# Fitting a minibinder to a strand edge of transketolase

The target, a transketolase sequence from Alphaproteobacteria: MIAYTGAVAPEAINAVGMMAEDRRDVGLLAITSADRLNAGWTAAQRARDRGAMHARSHIERLFDDVPDNCSLITVLDGHPATLAWLGAVKGNTIRTLGVEHFGQTGTIADLYAHYGIDTQSILRAAETISTGGKIRYIKAG

The starting binder, 65 residues long: NKLYQMILDYDGKKYIFKKTGPLSKESVKKIIKEFFKEADEIIKKGDPDSPVAKAFGKVNKYLNQ

The site centers on an exposed target strand running from Asp25 to Ile31. The binder's first strand pairs with it through backbone hydrogen bonds, its second strand lies near target Arg61, Leu62 and Asp65, and its helices cover the target surface from Pro10 to Glu21. All structures and effects here come from computation, with no experiment behind them.

Each round makes replacements in the template, meaning the best design so far, and is compared with it.

## The hairpin and its neighbors

Round 1 is Lys14Arg. Binder Lys14 forms a salt bridge with target Asp65, hydrogen-bonds to the Arg61 backbone and lies against Leu62. The replacement is predicted to severely compromise affinity, leaving no reliable bound structure. Since the charge is unchanged, the site probably depends on lysine's reach and compact tip.

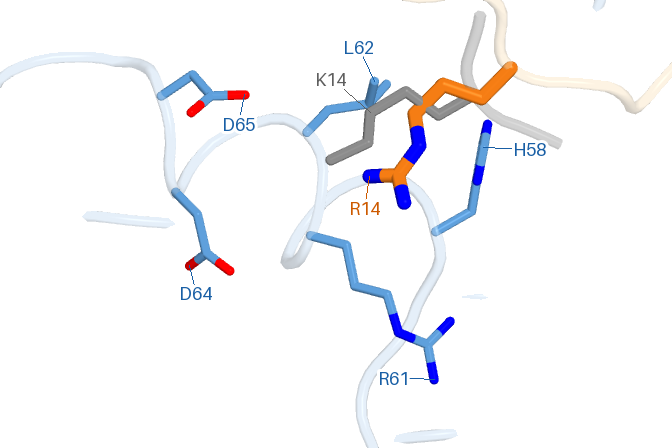
Lys14Arg near target Arg61, Leu62 and Asp65, with the old side chain gray, the new one orange and target residues blue. Throughout, dashed lines are the polar contacts of just the one model drawn; some don't hold up in repeat predictions, and the text doesn't count them.

Round 2 is Ile7Thr + Phe36Tyr. Binder Ile7 pairs with the backbone of target Leu28 and Ala30 and touches Leu29 and Asp65, while Phe36 meets target Tyr4, Ile13 and Leu28. In the model, the pair hurts binding badly, and the binder's placement becomes uncertain. Both replacements bring hydroxyls into largely greasy surroundings, so either could be responsible.

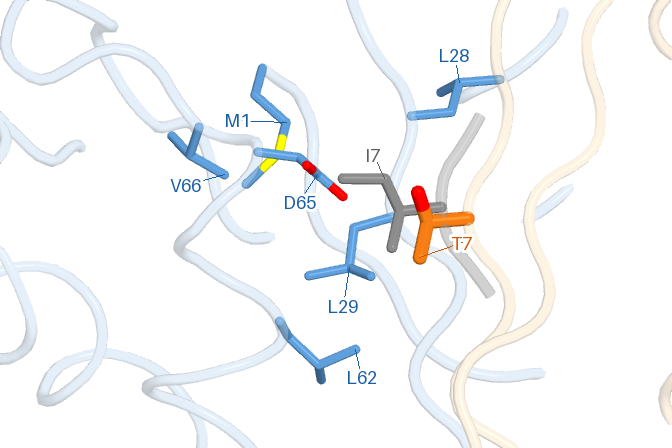
Ile7Thr beside target Leu28, Leu29, Leu62 and Asp65.

Round 3 is Asp11Glu + Leu23Ala, both in loops. Binder Asp11 has a salt bridge to target Arg36, and Leu23 rests against target Arg23. The target is expected to find this a tighter partner, and it becomes the template. Glu11 only grazes target Thr32 and Arg36, and Ala23 only grazes Ala20, Glu21 and Arg23. These thinner contacts don't explain the gain.

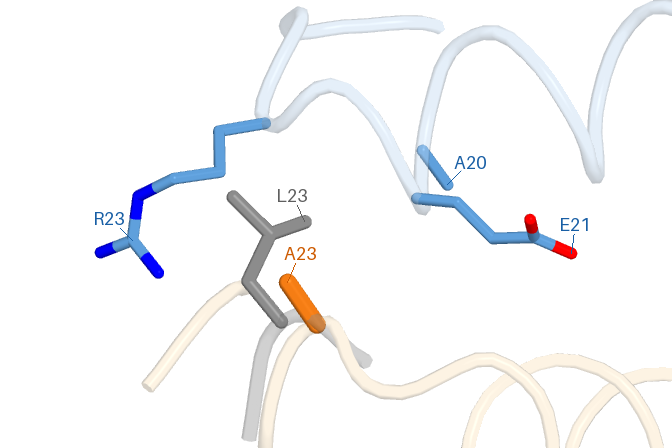
Leu23Ala near target Ala20, Glu21 and Arg23.

## The N-terminus and the paired strand

Round 4 is Asn1Gln, at a binder position with no lasting target contact. The replacement spares predicted affinity, and the template stays. Gln1 makes no lasting contact either, which likely explains the indifference.

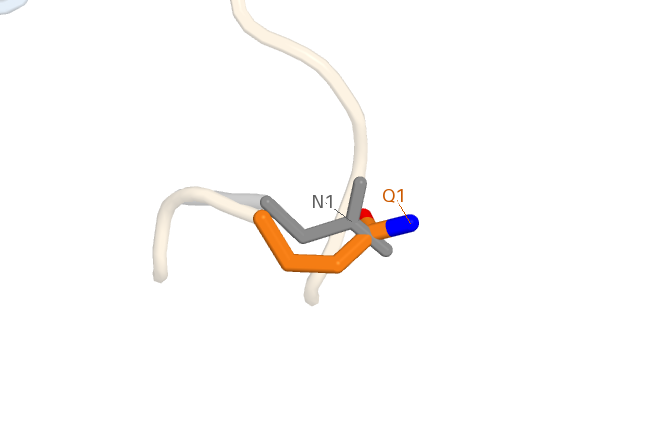
Asn1Gln, with no target residue close enough to draw.

Round 5 is Met6Trp + Leu63Ser. Binder Met6 lies on target Leu28, and Leu63 brushes target Ile13. Computed binding suffers greatly, with no dependable docking. Tryptophan may be too large for the space over Leu28, or serine may weaken the hydrophobic packing of the binder's second helix.

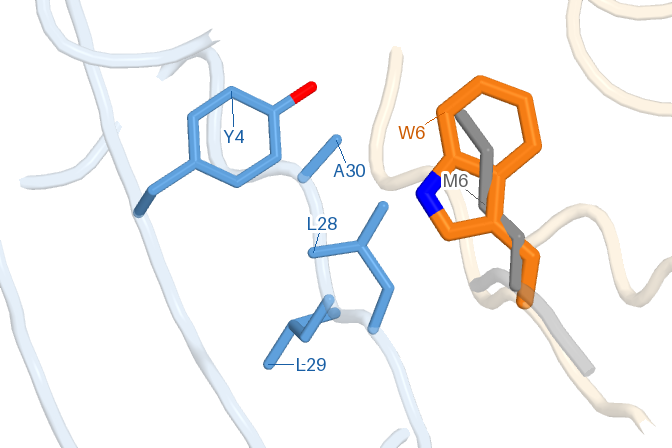
Met6Trp near target Tyr4, Leu28, Leu29 and Ala30.

Round 6 is Ile7Phe + Asp9Met + Lys25Tyr. Binder Ile7 sits against target Leu29, and Lys25 against target Glu21. Asp9 pairs with target Ala30 and Thr32, hydrogen-bonds to His58 and touches Leu37 and Leu62. The target is predicted to find this a far looser partner, with no settled binding mode. Methionine cannot reproduce the carboxylate's hydrogen bonds and phenylalanine may crowd the strand, but the effects can't be separated.

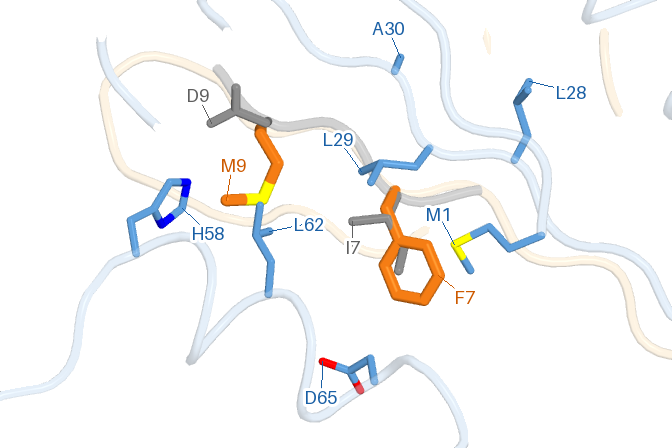
Asp9Met and Ile7Phe laid onto the earlier design's pose, near target Leu29, Ala30, His58 and Leu62.

Round 7 is Lys2Thr + Lys14Val. Binder Lys2 bridges to target Asp25 and contacts Arg23, including a hydrogen bond to its backbone, while Lys14 bridges to target Asp65. The pair sharply compromises modelled affinity, and no trustworthy complex emerges. Short, neutral side chains can make neither salt bridge, a plausible cause.

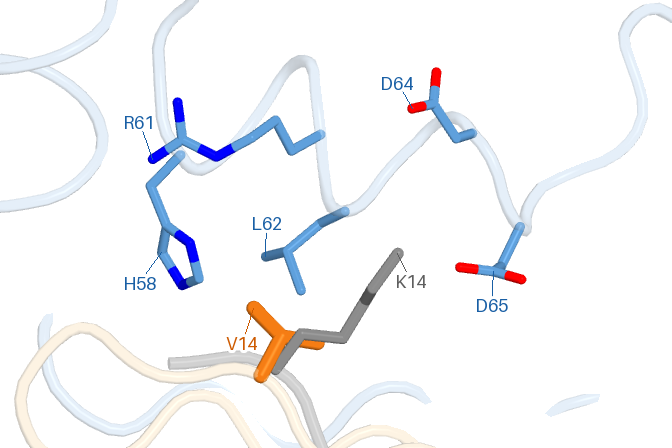
Lys14Val laid onto the earlier design's pose, near target Arg61, Leu62 and Asp65.

## The helical face and the strands beside it

Round 8 is Val28Ile. Binder Val28, in the first helix, touches target Gly17, Ala20 and Glu21. The replacement helps predicted binding and joins the template. Ile28 touches Ala20 and Glu21 and gains no new partner, so the contacts offer little explanation. Its extra carbon may simply fill this shallow patch better.

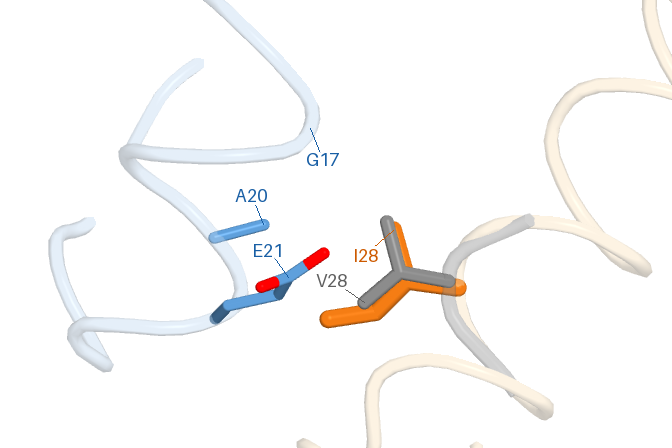
Val28Ile against target Gly17, Ala20 and Glu21.

Round 9 is Phe36Ile + Val52Ala. Binder Phe36 spans target Tyr4, Ile13 and Leu28, and Val52 touches target Thr32. The target should find this a much looser partner, according to a model that can no longer place it reliably. Both side chains shrink, probably leaving gaps at the interface or within the binder.

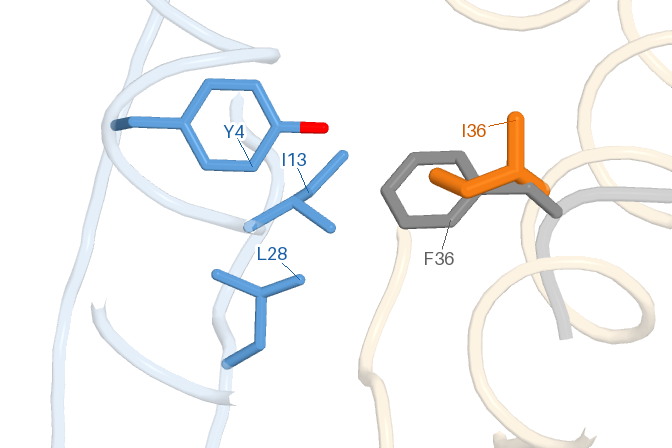
Phe36Ile facing target Tyr4, Ile13 and Leu28.

Round 10 is Ile7Tyr + Phe36Leu, replacing the binder residues that meet target Leu29 and the Tyr4, Ile13 and Leu28 cluster, respectively. The pair heavily compromises computed affinity and leaves the bound arrangement unresolved. Moving the aromatic ring from one position to the other may overfill one spot and underfill the second.

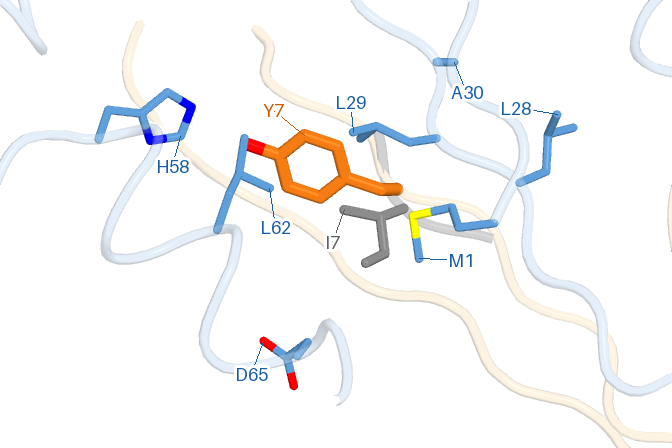
Ile7Tyr laid onto the earlier design's pose, near target Leu29, Leu62 and Asp65.

Round 11 is Leu8Lys + Lys14Gln + Phe36Met. Binder Leu8 skims target Ala30 and Thr32, Lys14 holds the bridge to target Asp65, and Phe36 covers the same hydrophobic cluster. Predicted binding is badly hurt, with no convincing fit. Glutamine lacks the charge, methionine lacks the ring, and Lys8 puts a charge where a hydrophobic side chain was. Any of these could contribute.

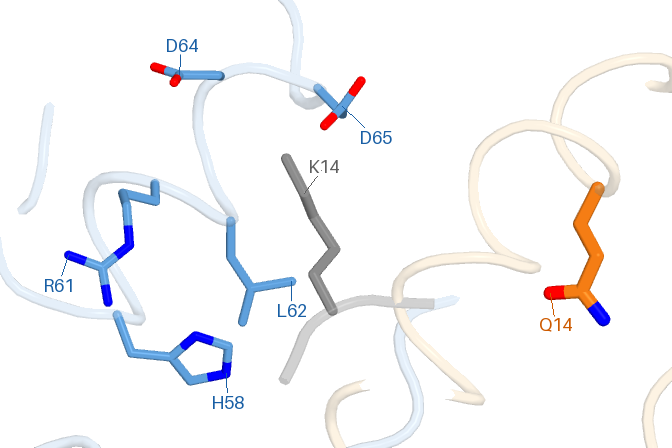
Lys14Gln laid onto the earlier design's pose, near target Arg61, Leu62 and Asp65.

Round 12 is Ile7Leu + Lys13Tyr. Binder Ile7 contacts target Leu29 and Asp65, while Lys13 just reaches target His58. The target is expected to find this a far looser partner, and its position is again doubtful. Leucine lacks the beta-branching that suits a strand, which may matter, though Tyr13 could also be at fault.

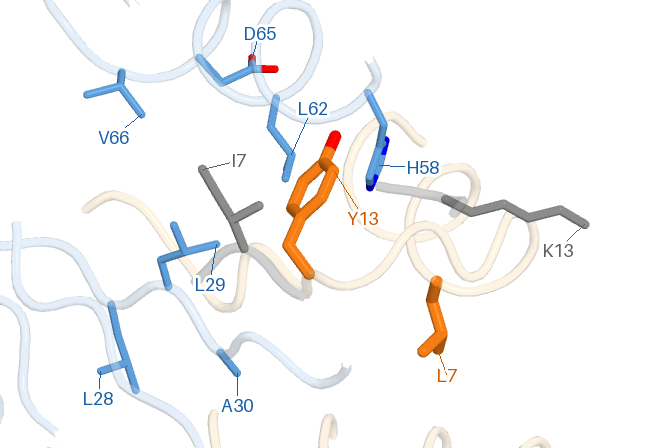
Ile7Leu and Lys13Tyr laid onto the earlier design's pose, near target Leu29, His58 and Asp65.

## The hairpin turn and the strand edge

Round 13 is Gly12Leu. Binder Gly12 sits in the turn between the strands, in faint contact with target His58. The replacement greatly compromises predicted affinity, and no credible complex forms. So light a contact explains little. Tight turns often need backbone angles that suit glycine, and to a degree aspartate or asparagine, much better than leucine.

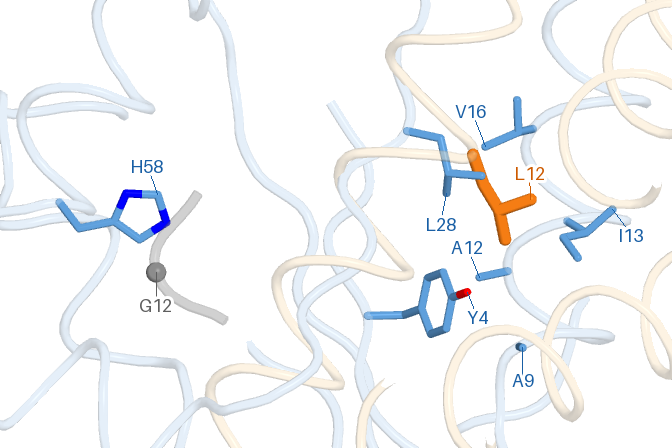
Gly12Leu, with target residues including Tyr4, Ile13, Leu28 and His58.

Round 14 is Lys2Arg + Asp9Glu. Binder Lys2 bridges to target Asp25, and Asp9 bonds with target Ala30, Thr32 and His58. The pair helps modelled binding and is carried forward. Arg2 keeps the bridge, lies along target Arg23 and bonds to its backbone. Glu9 gives up His58 but keeps the strand pairing, touches target Ile31 and adds hydrogen bonds to the Thr32 and Ser33 side chains and the Ser33 backbone. Elsewhere, binder Tyr4 now meets target Ala20, and Leu63 settles against target Ile13. Glutamate's longer reach plausibly suits this polar loop, though neither replacement is tested alone.

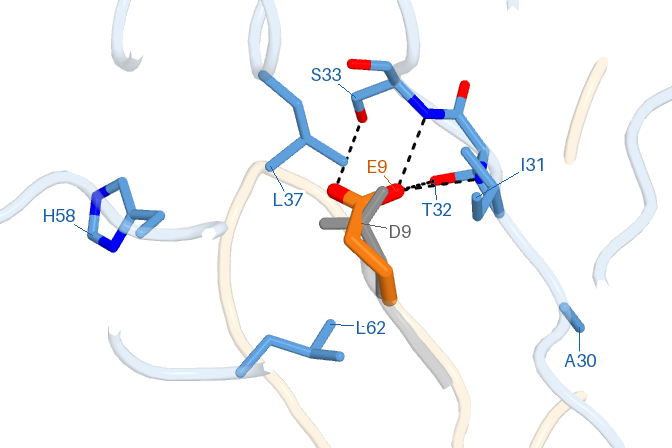
Asp9Glu near target Ile31, Thr32, Ser33 and His58.

Round 15 is Gln5Arg + Gly12Asp + Ile28Val. Binder Gln5 pairs with target Leu28, the Gly12 backbone now bonds to target His58, and Ile28 touches target Ala20 and Glu21. The target is predicted to find this a looser partner, so the template stays. Arg5 reaches target Met1, Pro67 and the Asp65 backbone, and Asp12 adds a salt bridge to target Arg36. However, Val28 loses Glu21, and binder Arg2, Tyr4 and Ala23 lose their respective contacts with target Asp25, Ala20 and Arg23. Undoing the gain of round 8 probably accounts for some of the decline.

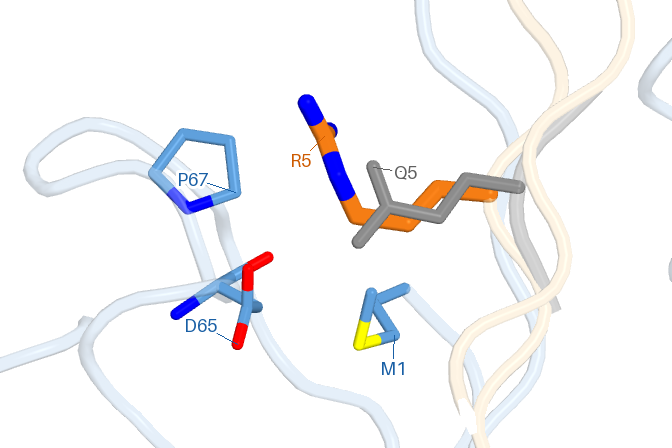
Gln5Arg near target Met1, Asp65 and Pro67.

Round 16 is Glu9Gly + Lys25Glu + Leu63Phe. Binder Glu9 grips target Thr32 and Ser33, Lys25 touches target Glu21, and Leu63 touches target Ile13. The combination drastically compromises computed affinity, with no well-defined placement. Glycine removes the side-chain hydrogen bonds, Glu25 may repel Glu21, and Phe63 may crowd Ile13.

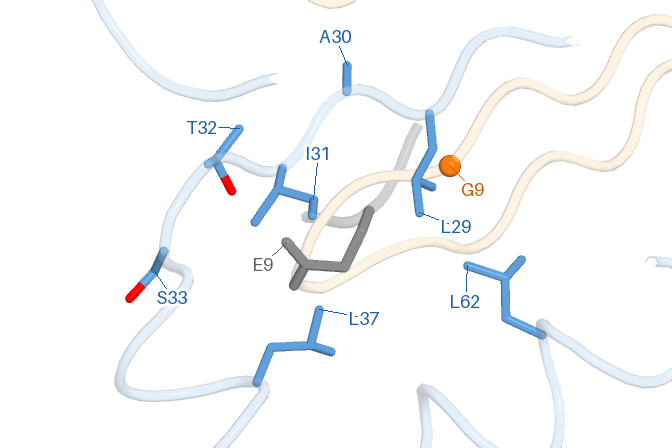
Glu9Gly near target Ile31, Thr32, Ser33 and Leu37.

Round 17 is Gln5Phe + Met6Phe + Gly46Ile. Binder Gln5 pairs with target Leu28, Met6 rests on that same leucine, and Gly46 makes no steady target contact. The combination helps predicted binding and becomes the template. Phe5 extends the backbone pairing to target Val26 and lies against Asp65, while Phe6 covers target Val16, Val26, Gly27 and Leu28. Binder Arg2 trades its Asp25 bridge for backbone bonds to target Ala20 and Glu21, and Ala23 and Ile32 lose their hold on target Arg23 and Ile13. Longer pairing and broader hydrophobic burial are the likely benefits. Ile46 stays clear of the target, but an indirect contribution is possible.

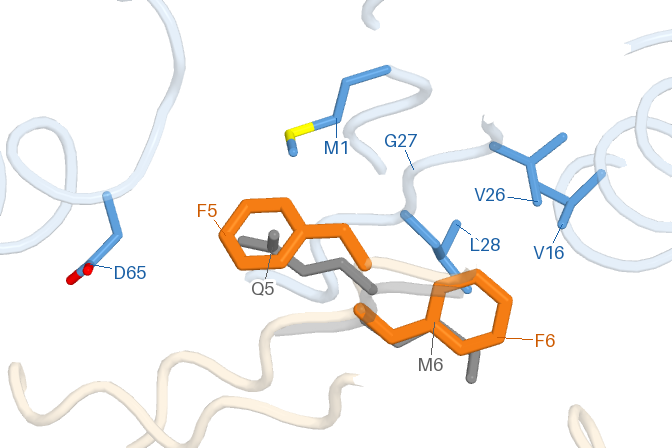
Gln5Phe and Met6Phe near target Val16, Val26, Leu28 and Asp65.

## What the target wants

The best design comes from round 17: NRLYFFILEYEGKKYIFKKTGPASKESIKKIIKEFFKEADEIIKKIDPDSPVAKAFGKVNKYLNQ

It carries Lys2Arg + Gln5Phe + Met6Phe + Asp9Glu + Asp11Glu + Leu23Ala + Val28Ile + Gly46Ile. It is predicted to bind far better than the starting binder, with a confidently modelled interface.

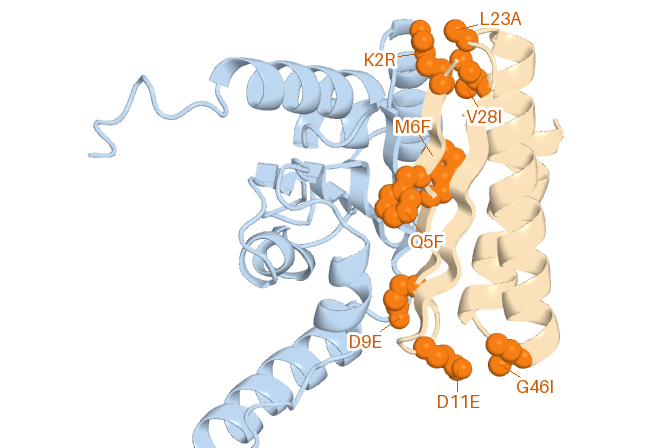
The whole final complex, with the target pale blue, the binder pale orange and side chains that differ from the start as orange spheres.

Above all, the predictions favor a long strand pairing, with binder Leu3, Phe5, Ile7 and Glu9 bonded to the target backbone from Arg24 to Thr32. At one end, binder Arg2 offers hydrogen bonds to the backbone of target Ala20, Glu21 and Arg23. At the other, a glutamate at position 9 reaches target Thr32 and Ser33.

On one side of the strand, they favor hydrophobic cover: binder Phe6 and Phe36 around target Leu28, Leu63 against target Ile13, and isoleucine rather than valine at position 28, over target Ala20. On the other side, they favor binder Ile7 against target Leu29 and Lys14 bridging to target Asp65.

The clearest things to avoid are arginine at binder position 14 and leucine at position 12, each very damaging by itself in the predictions. Every variant that replaces Ile7 or Phe36, or removes the acid at position 9, also fares much worse, though always alongside other replacements. Overall, the predictions favor close fit and continuous backbone pairing, and an added salt bridge is no guarantee of a gain.